# Reshaping a minibinder for a bacterial phosphohydrolase

The target, a phosphohydrolase from an Erysipelotrichaceae bacterium: MAYSTGQRSVNLEIIILASTLHDVYDYKLSGDEKAGPKAATDWLVRCGADVDLIKHVVEIIETMSFKGQVHRPMQTIEGKIVQDADRLDAVGAIGIARAFAFGGTQGREIFNPEIPYRENLSSTDYKNKTLQTTSLNHFYEKLFKLDGHYNTPLANKIGHQRHEFMMNYVEALLKECGASENEFARKLKHI

The starting design, a 65-residue minibinder: MRELYRRIVEELIEENPSDSARRFFLYSRFRDLAEIVVEALRETGEDPPEVIEVFRGLLSFLRRS

The two are predicted to dock like this:
């Protein structure tokens, strides 16, 4: 039996709840960074969830939501695992699909060599809809920076494989667009 | 865990249909979670097969519509 009658080192319910509620109640474009955690709390209360479970799930969601200049590390193995899976969802083949699907819903261009990527974006800058950006810029501004920064060894292994795939994808995309000699292509060689 | 899967699908996913890609991406995310959790449990000597069945149950509910 995978579970003993005692405590397991990893609480699956917390992981499933935090991962799902964070995704469903993602208010990235809202000015209220507490809207997501509040919605998750309200749903869990309606479900009759234990107070300690709610506290832990919401803490994970809140920690994931502070992605700007002020970071605090995940405090629990469940939080670390949840964060790793969230980051892995953004990279590799699935990450490419996710980035362009999201860009499409936002009316973003796929790529425009006249719109530069920005080296040190804050989470506030990512949420600022008045900043011109493209779906490809997101790769340079955030996605390529995830490699090597996962919480668990397996996530770092998978993440690196997905990072390599994305690098090859972007290189091919730039060549097909006739952009193999621009700033984007030169930067790619030094990532 | 079955009642949790039902509430996730019915209340969180189906009641918020504006993101037609959500089920696809949640499915992918839970596959990644399953791999990471199983590896973490093996590092502590815990038996992962029943944990794998928990994630299979959730993935099955995510495919139903």
């Amino acid at each position: 039996m995978a579970y003993s009658t005692g405590q397991r080192s990893v609480n699956l319910e917390i992981i499933i709840l935090a991962s799902t509620l964070h995704d469903v109640y993602d208010y990235k474009l809202s000015g209220d960074e507490k809207a997501g955690p509040k919605a998750a709390t309200d749903w869990l209360v309606r479900c009759g969830a234990d107070v300690d479970l709610i506290k832990h799930v919401v803490e994970i969601i809140e920690t994931m939501s502070f992605k700007g200049q002020v970071h605090r590390p995940m405090q629990t193995i469940e939080g670390k695992i949840v964060q790793d899976a969230d980051r892995l969802d953004a990279v590799g083949a699935i990450g490419i699909a996710r980035a362009f699907a999201f860009g499409g819903t936002q009316g973003r261009e796929i790529f425009n060599p006249e719109i530069p990527y920005r080296e040190n974006l804050s989470s506030t800058d990512y949420k600022n809809k008045t900043l011109q950006t493209t779906s490809l810029n997101h790769f340079y501004e955030k996605l390529f920076k995830l490699d090597g920064h996962y919480n668990t060894p397996l996530a770092n292994k998978i993440g690196h494989q997905r990072h390599e795939f994305m690098m090859n994808y972007v290189e091919a995309l730039l060549k097909e667009c006739g952009a193999s000699e621009n700033e984007f292509a030169r930067k790619l060689k030094h990532i | 865990m079955r009642e949790l899967y039902r509430r996730i699908v019915e209340e969180l996913i189906e009641e918020n249909p504006s993101d037609s890609a959500r089920r696809f991406f949640l499915y992918s995310r839970f596959r990644d979670l399953a791999e990471i959790v199983v590896e973490a449990l093996r590092e502590t000597g815990e038996d992962p097969p029943e944990v794998i069945e928990v994630f299979r149950g959730l993935l099955s509910f995510l495919r139903r519509s």

The target site is mostly helical. It offers a hydrophobic surface around Ile16, Leu17 and Trp43, another around Ile15, Ile81 and Ala85, and an acidic patch formed by Asp23, Asp86 and Asp89. The binder covers it with three helices.

Every structure and every change in binding described here is predicted, not measured. Each step makes several substitutions in the binder and compares the variant with the parent, the best design so far.

## The rim and the acidic patch

We begin with tyrosine in place of Leu12, threonine in place of Glu46 and histidine in place of Glu50. Leu12 lies against the target's Leu21, Val24, Tyr25 and Trp43. Glu46, in a loop, touches the target's Arg8 and hydrogen-bonds to Ser9, while Glu50 has no lasting partner.

This variant is expected to bind about as well as the parent, which stays. The tyrosine keeps only the target's Val24, and neither other newcomer engages the target. The lost contacts seem dispensable, unless small gains elsewhere offset them.

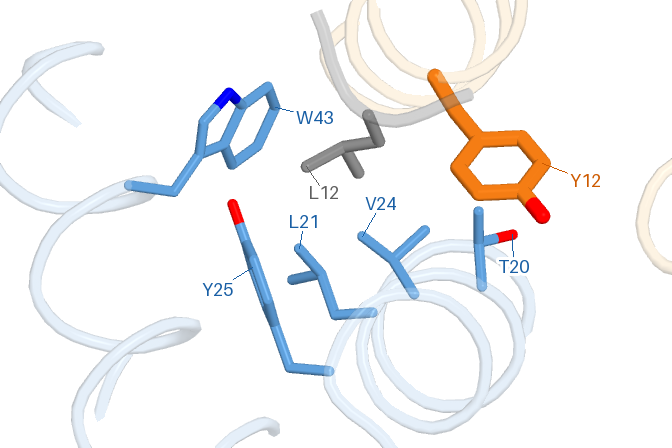
Tyrosine (orange) in place of binder Leu12 (gray), beside target Leu21, Val24, Tyr25 and Trp43 (blue). Only one of the repeated predictions is pictured each time, with dashes for its possible hydrogen bonds; the text counts only contacts that most of the models share.

The next step, in helix 2, puts glutamate in place of Arg29, glutamine in place of Asp32 and lysine in place of Ile36. Arg29 forms salt bridges with the target's acidic patch, Asp32 pairs with target Arg162, and Ile36 rests on target Ile81.

Predicted recognition of the target is far poorer, and the variant cannot be placed reliably. An acid facing aspartates would be repelled, a plausible cause, though the other substitutions also remove a salt bridge and add charge at a hydrophobic contact.

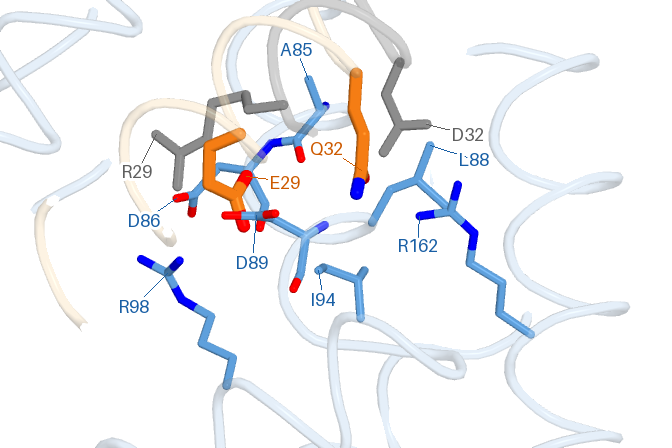
Glutamate in place of binder Arg29 and glutamine in place of Asp32, overlaid on the parent's pose near target Asp86, Asp89 and Arg162.

Now try isoleucine in place of Leu4, asparagine in place of Leu26 and histidine in place of Glu46. Leu4 meets target Leu17, Leu26 meets target Asp23, and Glu46 holds target Ser9.

Basically, these substitutions push predicted binding sharply downward. On the target, the isoleucine now touches Glu13, the asparagine only grazes Asp89 and Arg98, and the histidine turns to Tyr3. Since threonine at 46 also gives up Ser9 without evident cost, that loss alone is an unlikely explanation.

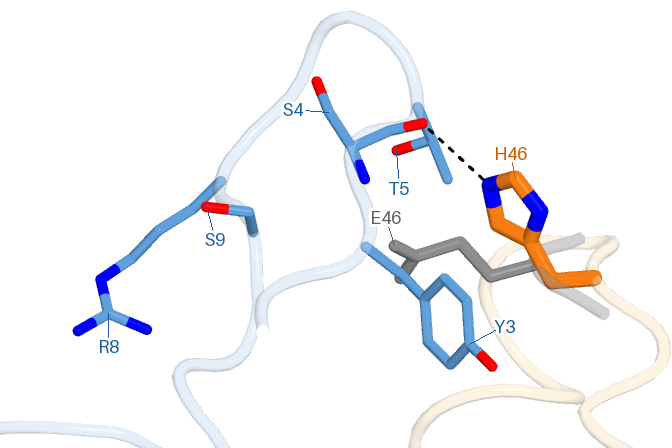
Histidine in place of binder Glu46, near target Tyr3, Arg8 and Ser9.

Next come alanine in place of Phe25, tryptophan in place of Pro49 and phenylalanine in place of Leu58. Phe25 covers the target's Ile94 and Arg98, Pro49 makes no regular contact, and Leu58 sits on target Ile16.

By the model's reckoning, this variant is as good a binder as the parent, which is retained. The alanine hardly reaches the target, the tryptophan stays clear, and the phenylalanine takes over the Ile16 contact. The ring at 25 appears less important than its size suggests.

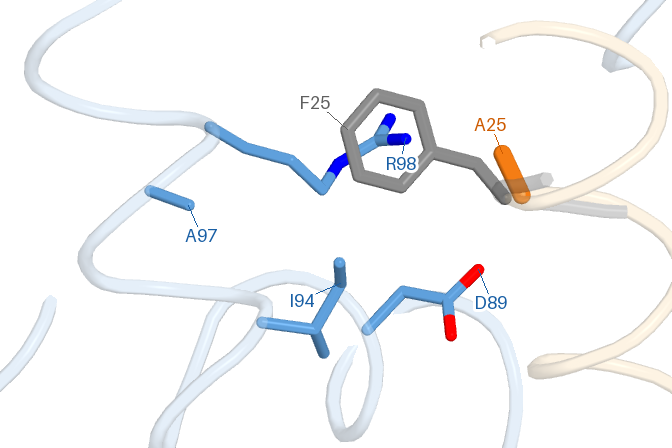
Alanine in place of binder Phe25, near target Ile94 and Arg98.

## Helix 2 and its surroundings

This step combines tyrosine in place of Arg7, phenylalanine in place of Leu33 and isoleucine in place of Pro48. Arg7 leans on the target's Trp43 and Cys47, Leu33 nestles among its Ile15, Ile81 and Ala85, and Pro48 has no steady partner.

The variant is predicted to bind far less avidly than the parent, and no dependable complex emerges. A rigid ring may be too large for the space around position 33, although either companion substitution could contribute.

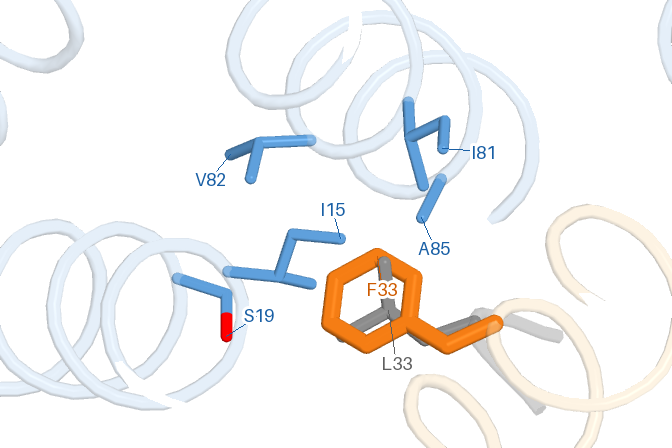
Phenylalanine in place of binder Leu33, among target Ile15, Ile81 and Ala85.

Consider aspartate in place of Glu11, asparagine in place of Phe25 and leucine in place of Asp47. Glu11 hydrogen-bonds to target Trp43, Phe25 lies over target Ile94 and Arg98, and Asp47 just brushes target Ala2.

Here, modelled recognition is poorer. The aspartate touches Trp43 without the hydrogen bond, the asparagine hydrogen-bonds to Arg98, and the leucine finds no partner. Binder Glu46 also loosens its hold. With alanine tolerated at 25, the shortened acid at 11 is a likelier culprit than the missing ring.

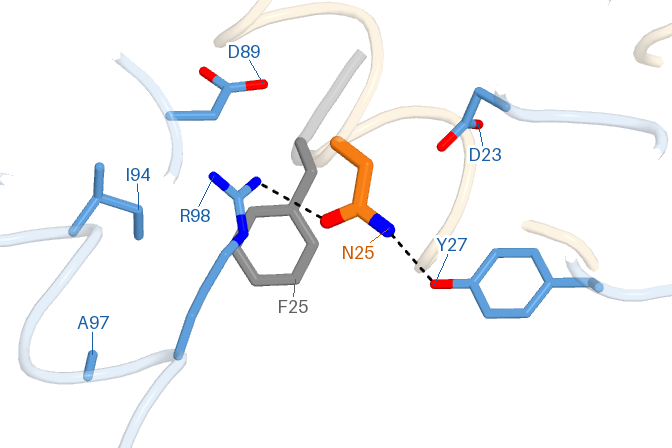
Asparagine in place of binder Phe25, near target Asp89, Ile94 and Arg98.

Another variant carries alanine in place of Arg22, glutamine in place of Val37 and alanine in place of Val54. Arg22 forms a salt bridge with target Asp23 and touches Val24. Val37 contacts target Ile81, and Val54 contacts target Leu12.

Together they push computed binding steeply downward, leaving the binder's position uncertain. Each could hurt, by removing a charge pair, putting an amide against a hydrophobic surface or leaving a cavity.

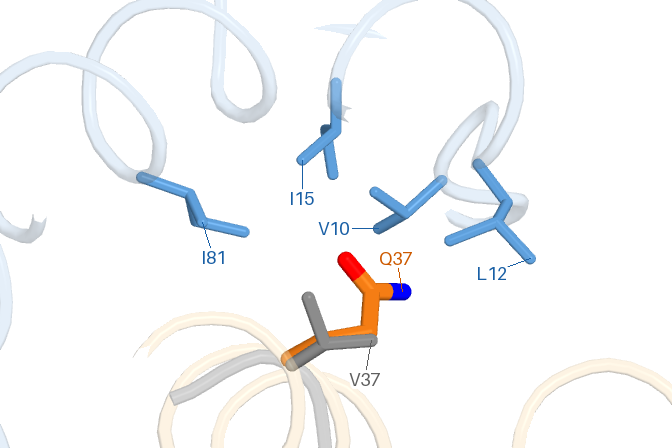
Glutamine in place of binder Val37, near target Leu12, Ile15 and Ile81.

Then come glutamine in place of Met1, leucine in place of Ile36 and valine in place of Phe55. Met1 skims target Ile16, Phe55 rests against it, and Ile36 touches target Ile81.

By the model's reckoning, the variant matches the parent and does not replace it. The leucine spreads across the target's Ile81, Asp84, Ala85, Leu154 and Ala155, while the glutamine and valine lose touch. A gain at 36 may be cancelling a loss at 55.

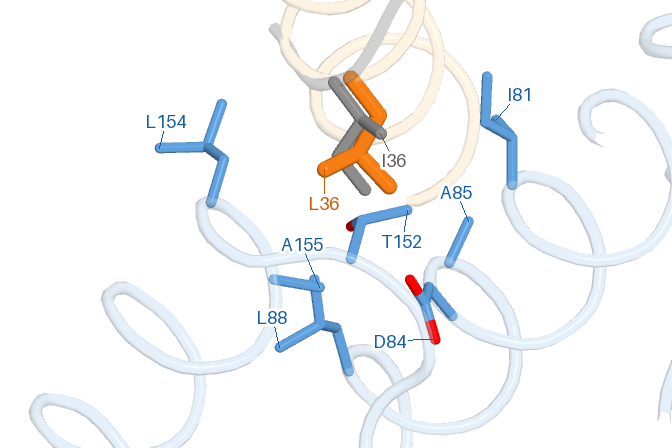
Leucine in place of binder Ile36, near target Ile81, Ala85, Leu154 and Ala155.

Now take methionine in place of Val37, asparagine in place of Glu46 and phenylalanine in place of Val51. On the target, Val37 meets Ile81, Glu46 engages Arg8 and Ser9, and Val51 meets Leu12.

This variant is expected to bind much less avidly than the parent. The methionine leaves Ile81 for the target's Leu12 and Ile15, the asparagine scarcely touches Arg8, and the phenylalanine stays on Leu12. Enlarging both valines may crowd that area. Both longer side chains tried at 37 accompany large predicted losses, though neither is tested alone.

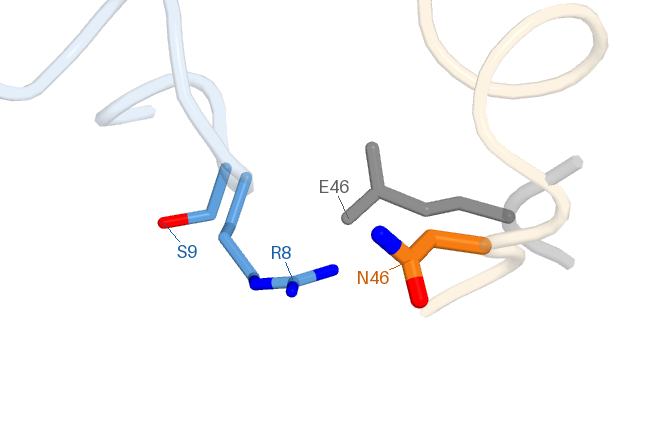
Asparagine in place of binder Glu46, beside target Arg8 and Ser9.

## Helix 1 and the middle of the interface

In helix 1, we put isoleucine in place of Leu4, serine in place of Tyr5 and leucine in place of Ile8. Leu4 touches target Leu17, Tyr5 grazes target Ile16, and Ile8 rests on target Thr20.

Predicted recognition is better, and this variant becomes the parent. Ile4 meets the target's Leu17, Trp43 and Ala49 and makes a backbone hydrogen bond to Glu13. Ser5 settles against target Ile16 and Leu17, and Leu8 spans target Leu17, Thr20, Leu21 and Trp43, partly taking over from binder Leu12. The helix probably sits more snugly. Ile4 also appears in an earlier, much weaker prediction, so the credit belongs to the combination.

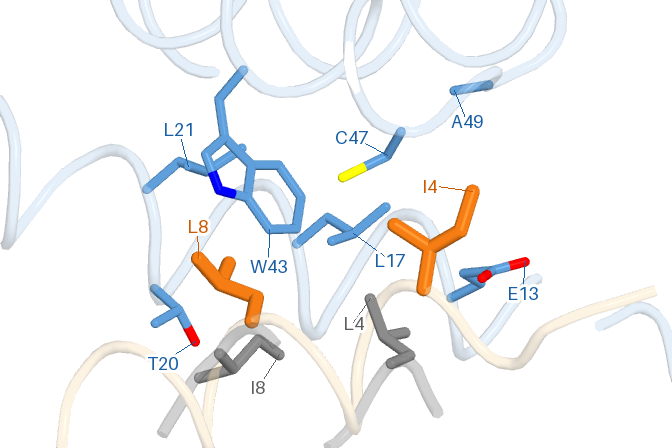
Isoleucine in place of binder Leu4 and leucine in place of Ile8, near target Leu17, Thr20, Leu21 and Trp43.

The following step uses valine in place of Glu11, arginine in place of Glu39 and leucine in place of Glu43. Glu11 hydrogen-bonds to target Trp43, Glu39 contacts target Leu154, and Glu43 brushes target Pro153.

Basically, this pushes predicted binding far downward. The valine touches the target's Val24 and Trp43 but cannot accept a hydrogen bond. The arginine stays on Leu154, the leucine makes no contact, and binder Ser5 slips off Ile16 and Leu17. As with aspartate at 11, losing the bond to Trp43 is a plausible cause, though the large shift in charge may matter too.

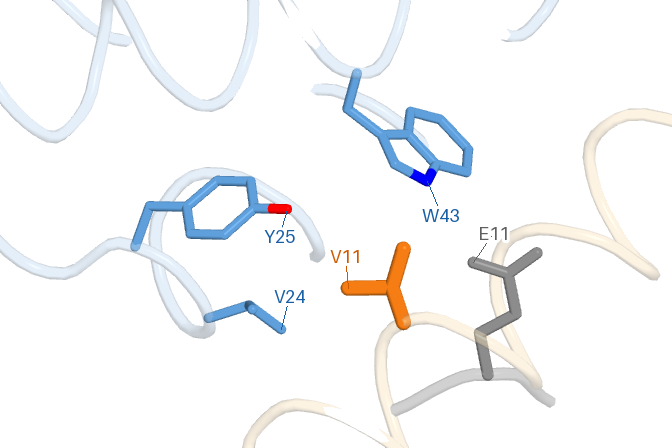
Valine in place of binder Glu11, near target Val24, Tyr25 and Trp43.

Next are lysine in place of Arg2, isoleucine in place of Leu33 and lysine in place of Glu50. Arg2 skims target Glu13, Leu33 fits among target Ile15, Ile81 and Ala85, and Glu50 is unengaged.

By the model's reckoning, this binder is as good as the parent, which stands. Neither lysine holds the target, and the isoleucine keeps Ile15 and Ala85 but loses Ile81. Position 33 seems to accept another aliphatic side chain of the same size.

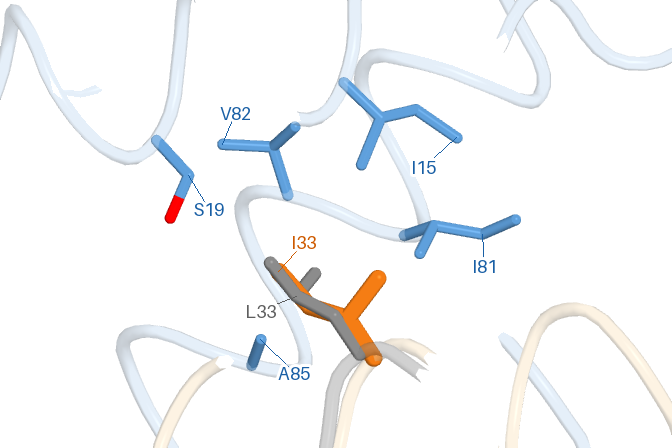
Isoleucine in place of binder Leu33, among target Ile15, Ile81 and Ala85.

Now place valine in place of Leu12, lysine in place of Arg29 and aspartate in place of Glu39. Leu12 touches target Thr20 and Val24, and Glu39 touches target Leu154. Arg29 bridges to the acidic patch and hydrogen-bonds to target Ser19.

The variant is predicted to bind more avidly than the parent, and it takes over that role. Val12 keeps Val24, Asp39 keeps Leu154, and Lys29 gives up Ser19 but retains the salt bridges to target Asp23, Asp86 and Asp89. A compact positive charge may suit this patch, but the contacts do not explain the gain.

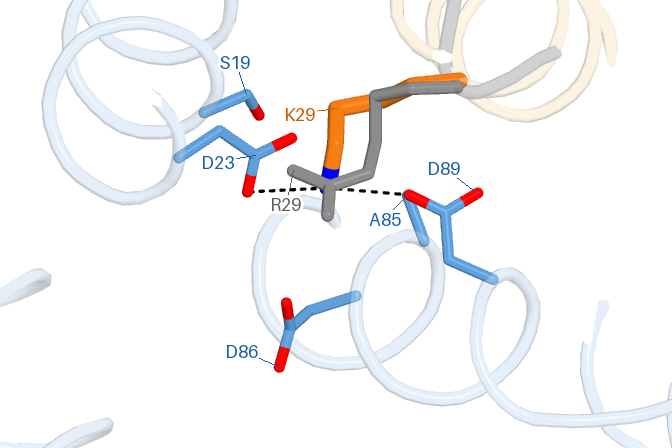
Lysine in place of binder Arg29, among target Asp23, Asp86 and Asp89.

We turn to lysine in place of Glu15, tyrosine in place of Asn16 and lysine in place of Phe25. Glu15 and Asn16 have no lasting partners, while Phe25 covers target Ile94 and Arg98.

Computed recognition is poorer. Lys15 reaches target Val24 and Tyr25, and Tyr16 hydrogen-bonds to the backbone of target Asp23. Lys25 pairs with target Asp23 and Asp89 but sits near the like charge of Arg98. Meanwhile, binder Ile4 and Ser5 lose their hydrogen bonds to target Glu13, so the new contacts may come at the expense of helix 1's fit.

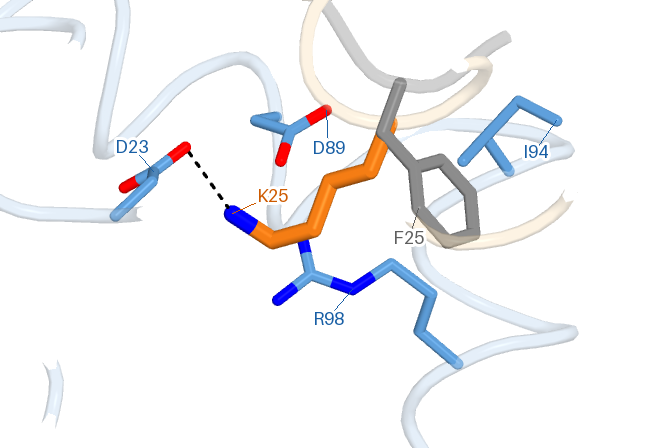
Lysine in place of binder Phe25, near target Asp23, Asp89 and Arg98.

This step introduces tryptophan in place of Met1, phenylalanine in place of Leu8 and tyrosine in place of Ser28. Met1 is free of the target, Leu8 spans its Leu17, Thr20, Leu21 and Trp43, and Ser28 grazes its Asp89 and Ile94.

These rings push predicted binding downward. The tryptophan finds target Glu13, Leu17, Ala49 and Leu53, and the tyrosine rests on target Ile94. The phenylalanine, however, touches only target Trp43 and Cys47, and binder Ile4 loses Glu13, Leu17 and Trp43. The added bulk probably displaces helix 1.

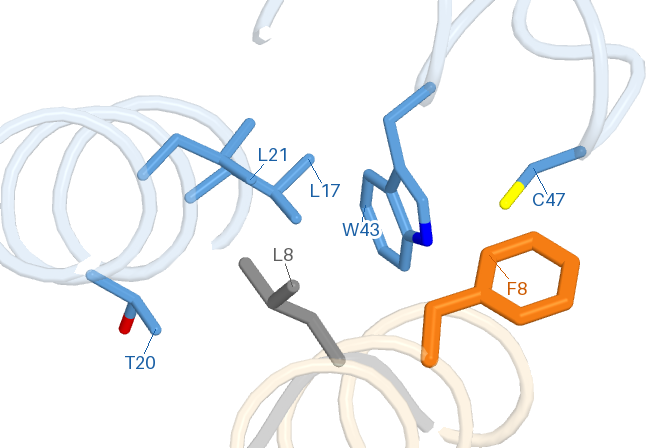
Phenylalanine in place of binder Leu8, near target Leu17, Trp43 and Cys47.

## The whole interface

The best design carries Ile4, Ser5, Leu8, Val12, Lys29 and Asp39. It is predicted to bind far better than the starting design, with a confidently modelled interface.

Its sequence: MREISRRLVEEVIEENPSDSARRFFLYSKFRDLAEIVVDALRETGEDPPEVIEVFRGLLSFLRRS

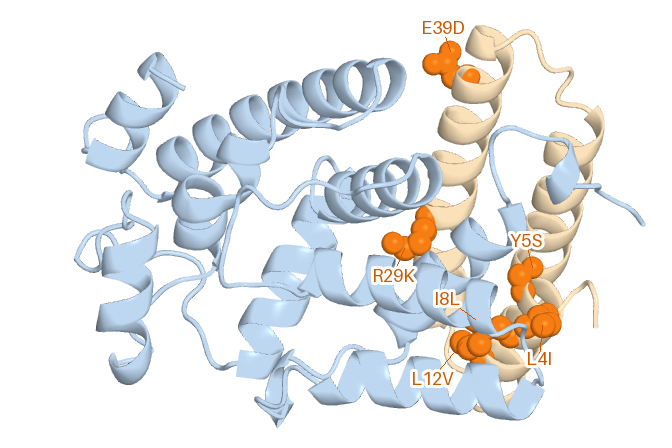
The final complex, with the target pale blue, the binder pale orange and the side chains that differ from the start as orange spheres.

In helix 1, the predictions favor aliphatic side chains at binder positions 4 and 8 against the target's Leu17 and Trp43, a small serine at 5 beside its Glu13, and a glutamate at 11 that can hydrogen-bond to Trp43. In helix 2, they favor a positive charge at 29 facing target Asp23, Asp86 and Asp89, with Asp32 kept opposite target Arg162. Leucine or isoleucine at 33 and valine at 37 suit the target's hydrophobic surface around Ile15 and Ile81. Binder positions 50, 55 and 58 appear more forgiving.

Because the substitutions come in groups, the warnings are inferences: avoid an acid at 29, rings at 8 or 33, longer side chains at 37, and extra contacts that unseat helix 1.